Mutating a nanobody against a Haladaptatus cupredoxin domain

The target is a cupredoxin domain-containing protein from an unclassified Haladaptatus, possibly just one domain of it.

Target sequence: MVQTTTRRRLLQSSGLLFVAATAGCTGGGSDDGGGDGAPAASFTLGGETSGWQGQSPDEIAETTNPTLQLTAGETYELTWENLDGMEHELIIEDGNGSELEATESNDEKGATESITFEATSEMASYYCEYHPEQMRGSVEVSEE

Starting nanobody, numbered sequentially rather than by an antibody scheme: EVQLVESGGGLVQAGGSLRLSCVASGISIDNRPMAWYRQPPGNERDWVATIGRKHADYADSVKGRFTVSRDNAKNTLYLQMNSLEPEDTATYYCWDFGSKIWGQGTLVTVSS

Structure prediction before any mutation:
């Protein structure tokens, strides 16, 4: 299921530059405890009431509510930037609607929130607590 | 103690209208994110609408027919429901995001 019909008309001149500040390590969970604290991937999204907007990596860029493809047991970082100044909070849930992971919430345009987490095969979707229909994407976890 | 009390439910014919009320105590609803949910008989609660500080957003199934609003002087959240359909039959609940409190619900039955 390739859900990724995207709104390809993003005008990003200033927004992209500001988002780039997060390309670094805005609290990315880089605890390097001895080995390899680095996540397998770092995803960035924009949060707005029309949907979570993929920003990076390229596989999700410009895709609304992109499917996140994860590998069980790997560590990931997920960051979202508030694009519209409305209340948002990203929650990852299992197939029964139970919360597994959550960011903090915010309502400030330009603010960011992040989590670092280990992917589990239970993860099924992610969504905004305040806008659970419009801002909802799938999580697909492979066993590799 | 935060309490939310819904009222205004009842039996209505398809195509009709109802206005639900949610009176809050223990909090001010001014600029406070709140929501309406509904639970159809034998089903899970479904999101209906959110009213935030600046905006209201609606489930696709009710968009254009339902309107959420608030009256700060009465500390009351409203859900205006127009063009009701049998599928709108449910117990309707008010939700406060800040305190994580539900109201006790008010039943709406839409007859064909």
């Amino acid at each position: 299921m390739v859900q990724t019909t995207t709104r390809r008309r993003l005008l990003q001149s200033s927004g992209l530059l500001f988002v780039a500040a997060t390309a670094g390590c805005t609290g990315g969970g880089s605890d390097d405890g001895g080995g390899d604290g680095a996540p397998a991937a770092s995803f960035t999204l924009g949060g707005e009431t029309s949907g979570w907007q993929g920003q990076s990596p390229d596989e999700i860029a410009e895709t609304t509510n992109p499917t996140l493809q994860l590998t069980a047991g790997e560590t990931y970082e997920l960051t979202w930037e508030n694009l519209d100044g409305m209340e948002h909070e990203l929650i990852i849930e299992d197939g029964n609607g139970s919360e597994l992971e959550a960011t903090e919430s915010n309502d400030e345009k330009g603010a960011t929130e992040s989590i670092t987490f280990e992917a589990t095969s239970e993860m099924a979707s992610y969504y905004c607590e305040y806008h659970p229909e419009q801002m909802r994407g799938s999580v697909e976890v492979s066993e590799e | 103690e935060v309490q939310l009390v819904e009222s205004g439910g009842g039996l209505v014919q398809a195509g009709g209208s109802l206005r639900l009320s949610c009176v809050a105590s223990g909090i001010s609803i001014d600029n406070r994110p709140m929501a309406w949910y509904r639970q159809p008989p034998g089903n899970e609660r479904d999101w209906v609408a959110t009213i935030g500080r600046k905006h209201a957003d609606y489930a696709d199934s009710v968009k254009g027919r339902f309107t959420v609003s608030r009256d700060n002087a009465k500390n009351t959240l409203y859900l205006q429901m127009n063009s009701l359909e049998p599928e709108d039959t449910a117990t309707y609940y008010c939700w406060d995001f800040g305190s994580k409190i539900w109201g006790q619900g008010t039943l709406v039955t839409v007859s064909s």

All structures and outcomes here are computed predictions, untested by experiment.

1. Is predicted binding enhanced by the CDR2 mutation D57I? Result: No, diminished. The binder's D57 rests against the target's T49 and H131, and with isoleucine there the nanobody cannot be placed reliably. Losing a polar group beside the histidine may be costly in this setting. The starting design remains the parent sequence, the best so far on which each mutant is built.

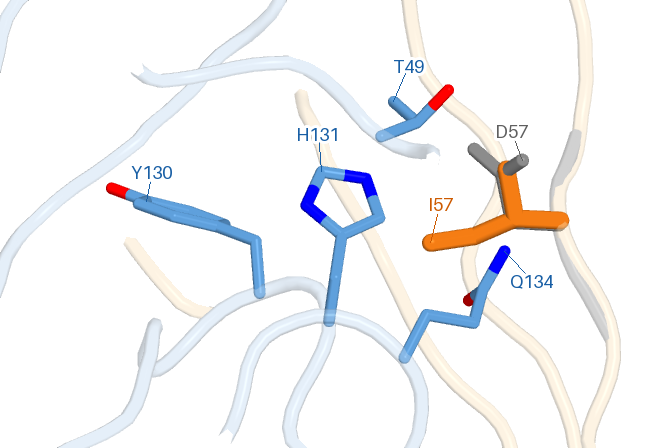
D57I laid onto the parent's pose, with the old side chain gray, the new one orange, and target residues T49, Y130, H131 and Q134 blue. The close-ups each come from a single predicted structure, whose polar contacts are dashed; the text counts only contacts that most of the models share.

2. R53A/K100Y: keep or toss, binding-wise? Result: Toss; predicted binding worsens. R53 in CDR2 forms salt bridges with the target's E87 and D107, while K100 in CDR3 pairs with its E129. The mutant removes both positive charges, and its placement becomes uncertain. Either loss could be responsible.

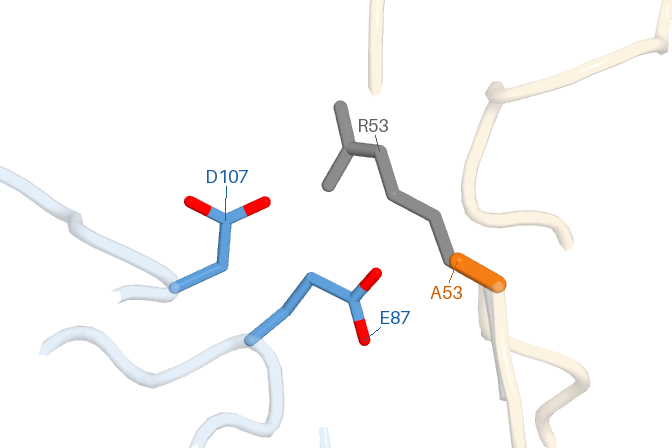
R53A laid onto the parent's pose near target E87 and D107.

3. Does R53N alone hurt or help predicted binding? Result: It hurts, leaving no dependable binding arrangement. Asparagine can make hydrogen bonds, but it is short and neutral. The target's acidic E87 and D107 probably call for arginine's reach and charge.

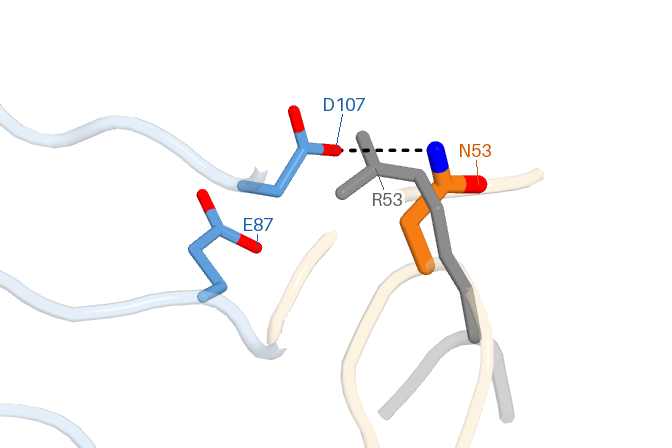
R53N with target E87 and D107.

4. Does P33R/R53K make this a weaker binder? Result: Yes, it is predicted to be weaker, and its docking is uncertain. P33 in CDR1 lies against the target's Y130, where arginine may be too bulky. Lysine keeps the charge at 53 but lacks arginine's broad hydrogen-bonding tip. The two effects cannot be separated.

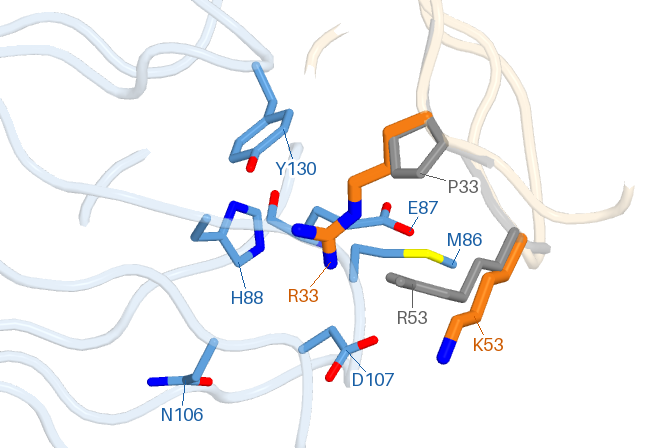
P33R/R53K laid onto the parent's pose among target M86, E87, D107 and Y130.

5. Is K54R/F97Y worth synthesizing for tighter binding? Result: No, it is expected to bind worse. K54 in CDR2 has no lasting contact with the target, whereas F97 in CDR3 presses against the target's E129 and Y130. The mutant finds no reliable position. Tyrosine's extra hydroxyl is the likelier culprit, though neither mutation is tested alone.

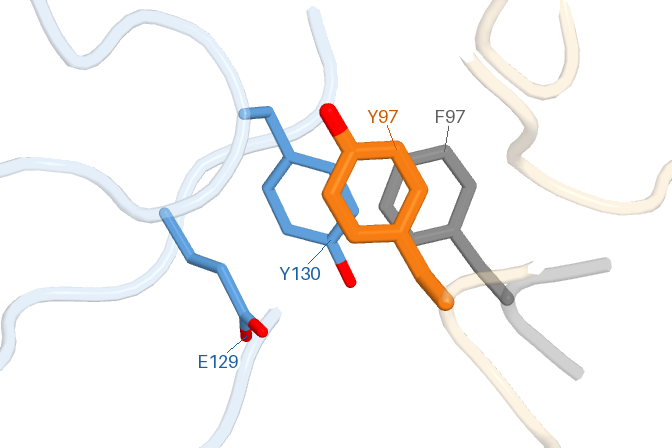
F97Y with target E129 and Y130.

6. Does F97K damage the interface? Result: Yes, predicted binding suffers. Lysine might seem a natural partner for the target's E129, yet no convincing complex emerges. The flat phenylalanine ring apparently offers packing against E129 and Y130 that a flexible, charged chain cannot replace.

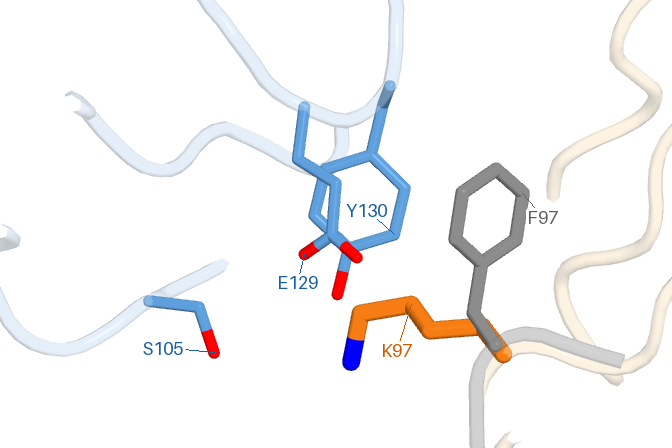
F97K laid onto the parent's pose near target S105, E129 and Y130.

7. Is predicted binding enhanced by P33G/D57G? Result: No, diminished. Glycine removes the side chains that meet the target's Y130 at position 33 and its T49 and H131 at position 57. It can also loosen both loops, so lost packing or added flexibility could explain why the placement is now doubtful.

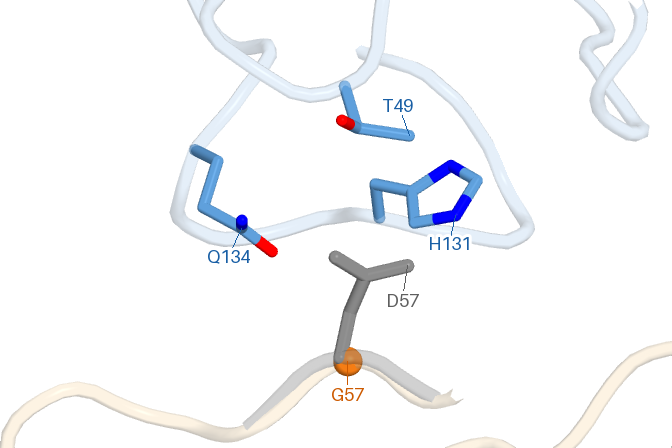
D57G laid onto the parent's pose near target T49, H131 and Q134.

8. I29V/P33A, both in CDR1: keep or toss? Result: Keep; predicted binding improves, and this becomes the parent sequence. Position 29 has no persistent target contact before or after. A33 lies against the target's Y130 as proline did, but the nanobody shifts its position. The contacts do not explain the gain; perhaps the smaller residues let the loop settle better.

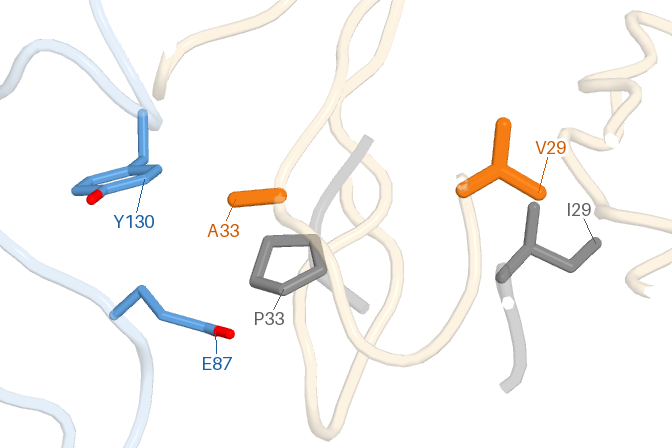
I29V/P33A with target E87 and Y130.

9. Does R53P hurt or help predicted binding? Result: It hurts badly. In the parent sequence, R53 forms a salt bridge with the target's D107, leans on its E87, and hydrogen-bonds to E87 through the binder's backbone. Proline has neither a charge nor a backbone NH, which plausibly explains why no trustworthy arrangement remains.

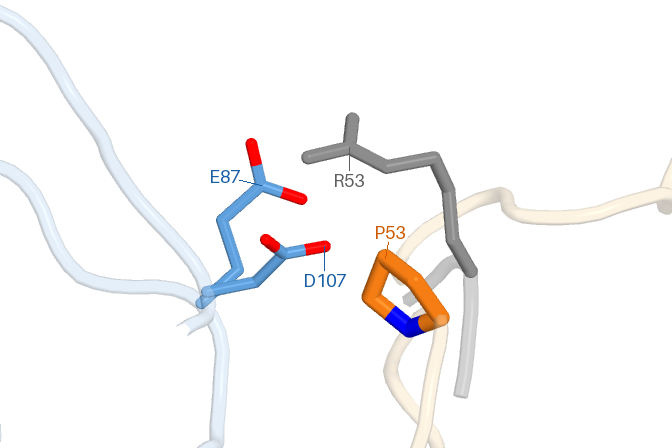
R53P with target E87 and D107.

10. Does T50Q/F97I make this a weaker binder? Result: Yes, much weaker in the prediction, with no dependable docking. T50 in CDR2 hydrogen-bonds to the backbone of the target's Y130, and F97 packs against that same residue and E129. Glutamine may be too long for the bond and isoleucine a poor substitute for a ring, but their shares are unknown.

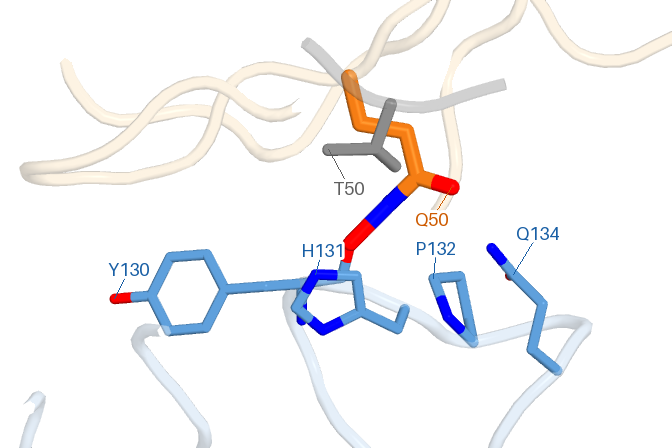
T50Q with target Y130, H131, P132 and Q134.

11. Is A33L/G52R worth synthesizing for tighter binding? Result: No, it is expected to bind far worse. A33 sits against the target's Y130, and G52 in CDR2 only grazes its E87. With both enlarged, the nanobody cannot be located reliably on the target. Leucine may crowd the tyrosine, or arginine may fit poorly despite the acid nearby.

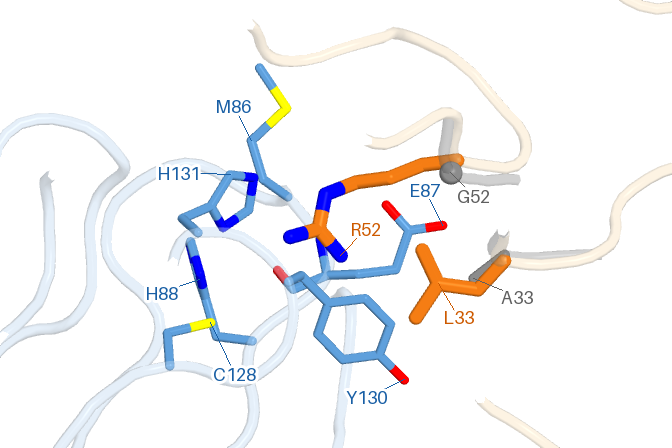
A33L/G52R laid onto the parent's pose among target M86, E87, Y130 and H131.

12. Does G52E damage the interface? Result: No, predicted binding benefits greatly, and this is the new parent sequence. Where glycine hardly reached the target's E87, glutamate packs against M86 and E87 and hydrogen-bonds to the E87 backbone. As the nanobody shifts, R53 trades its backbone bond to E87 for a bond to the target's G85 backbone. The binder's H55 now meets target T49, while D57 loses a hydrogen bond to target H131. The added contacts seem to outweigh having a negative charge close to the acidic E87 and D107.

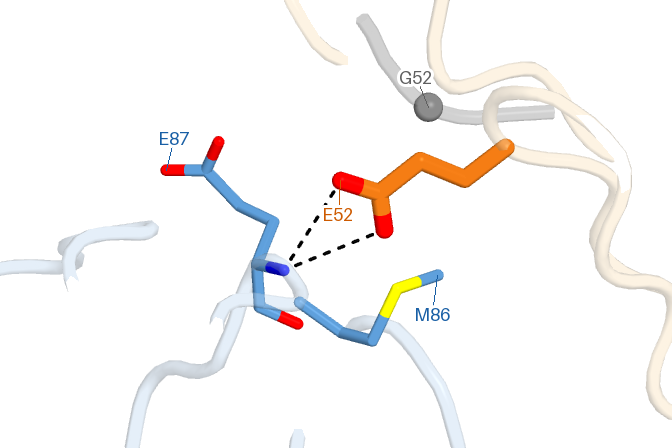
G52E with target M86 and E87.

13. Is predicted binding enhanced by N31D/D57I? Result: Yes, enhanced, and the mutant becomes the parent sequence. Position 31 in CDR1 forms no stable target contact either way. D57 touched only the target's H131, but I57 lies across T49, H131 and Q134. E52 gains a hydrogen bond to H131, gives up its packing on E87, and no longer has its charge near E87 and D107. D57I fared worse in mutant 1, so context apparently matters: E52 may now supply a polar partner for the histidine. A contribution from N31D cannot be excluded.

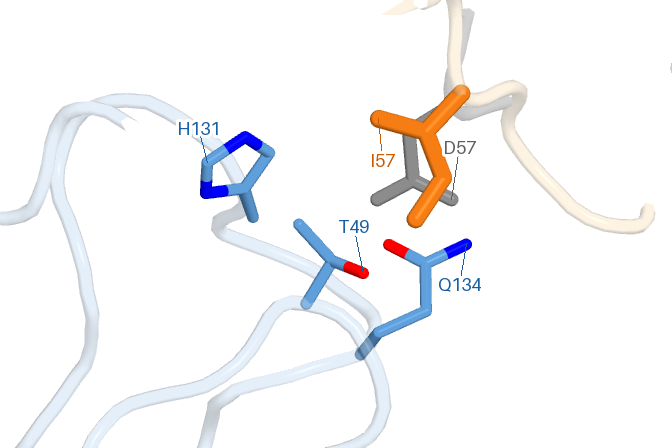
D57I with target T49, H131 and Q134.

14. A59Q/F97S: keep or toss? Result: Toss; predicted binding worsens sharply, and the placement is no longer reliable. A59 in CDR2 just brushes the target's E133, while serine at 97 removes the ring that covers its E129 and Y130. Ring loss is the likelier cause, given mutant 6, although A59Q may contribute.

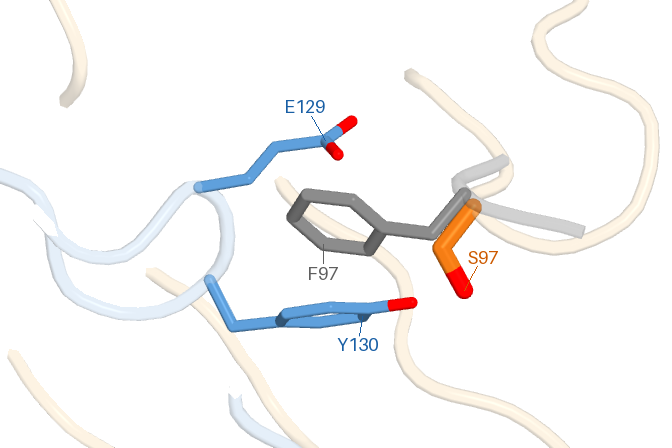
F97S laid onto the parent's pose near target E129 and Y130.

15. Does T50N/I57L hurt or help predicted binding? Result: It hurts severely, yielding no credible complex. T50 both packs against the target's Y130 and bonds to its backbone, while I57 covers its T49, H131 and Q134. Each replacement keeps similar chemistry but moves the side chain's branch point outward, suggesting that exact shape matters at one or both sites.

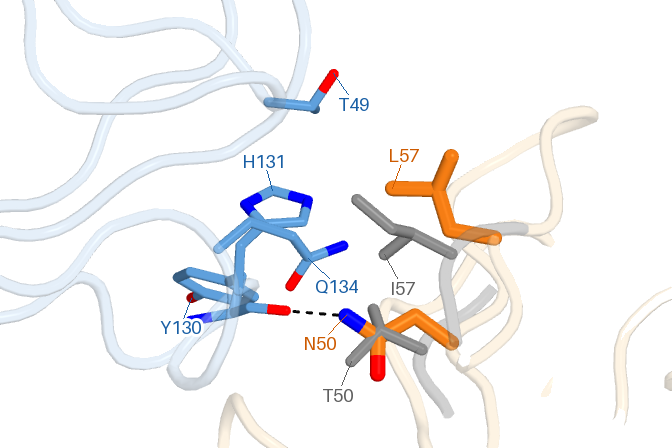
T50N/I57L with target T49, Y130, H131 and Q134.

16. Does R53N make the current parent sequence a weaker binder? Result: Yes, it is predicted to be weaker. R53 bonds to the target's G85 backbone and forms a salt bridge with its D107, whereas N53 keeps no consistent target contact. As in mutant 3, asparagine seems to lack the necessary length and charge.

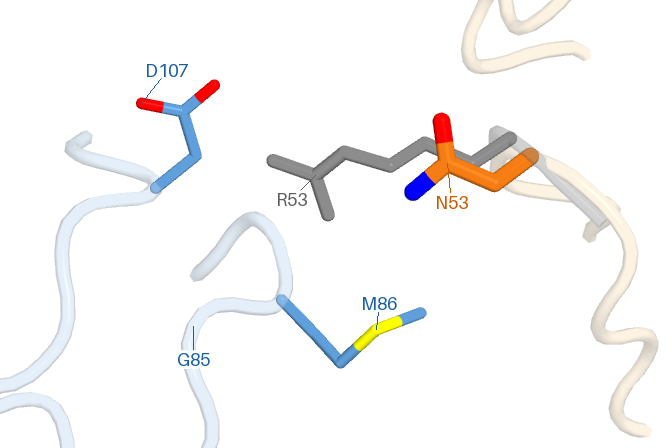
R53N with target G85, M86 and D107.

The best design overall is mutant 13, which carries I29V/N31D/P33A/G52E/D57I. It is predicted to bind far better than the starting nanobody, with a confidently modelled interface.

Final sequence: EVQLVESGGGLVQAGGSLRLSCVASGISVDDRAMAWYRQPPGNERDWVATIERKHAIYADSVKGRFTVSRDNAKNTLYLQMNSLEPEDTATYYCWDFGSKIWGQGTLVTVSS

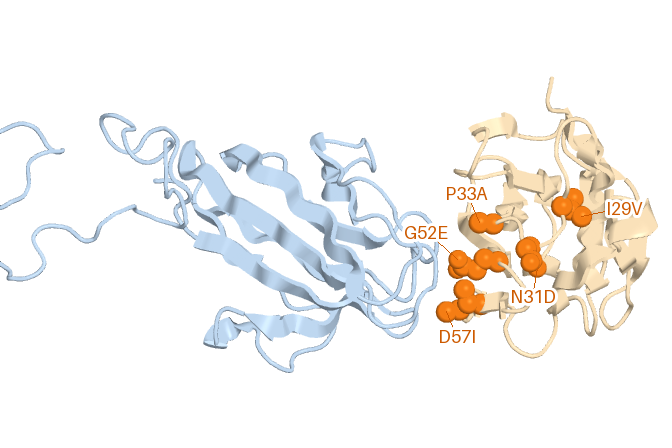
The whole final complex, with the target pale blue, the binder pale orange, and side chains that differ from the start as orange spheres.

Against this target's loops, the predictions favor a close fit around Y130. The binder provides it with a small A33, a T50 that bonds to the tyrosine's backbone, and an F97 ring that also covers target E129. The binder's K100 pairs with that glutamate.

On the target's G85 to E87 loop, the predictions favor glutamate at binder position 52, the largest gain from a single mutation. It packs against M86, as does the binder's H55, and bonds to the E87 backbone and H131. Beside it they favor arginine at 53, reaching the target's G85 and D107. With E52 and D31 present, isoleucine at 57 suits the target's T49, H131 and Q134. The binder's unmutated W47 rests along target P132 to Q134, and the backbones of its Y58 and D60 bond to Q134 and E133, respectively.

The predictions discourage replacing R53 or F97 and, less certainly because these mutations came in pairs, altering T50 or putting glycine or a bulky residue at 33. They also caution against choosing by charge alone: on this acidic surface, lysine at 97 lowers predicted binding, while a well-placed glutamate at 52 raises it.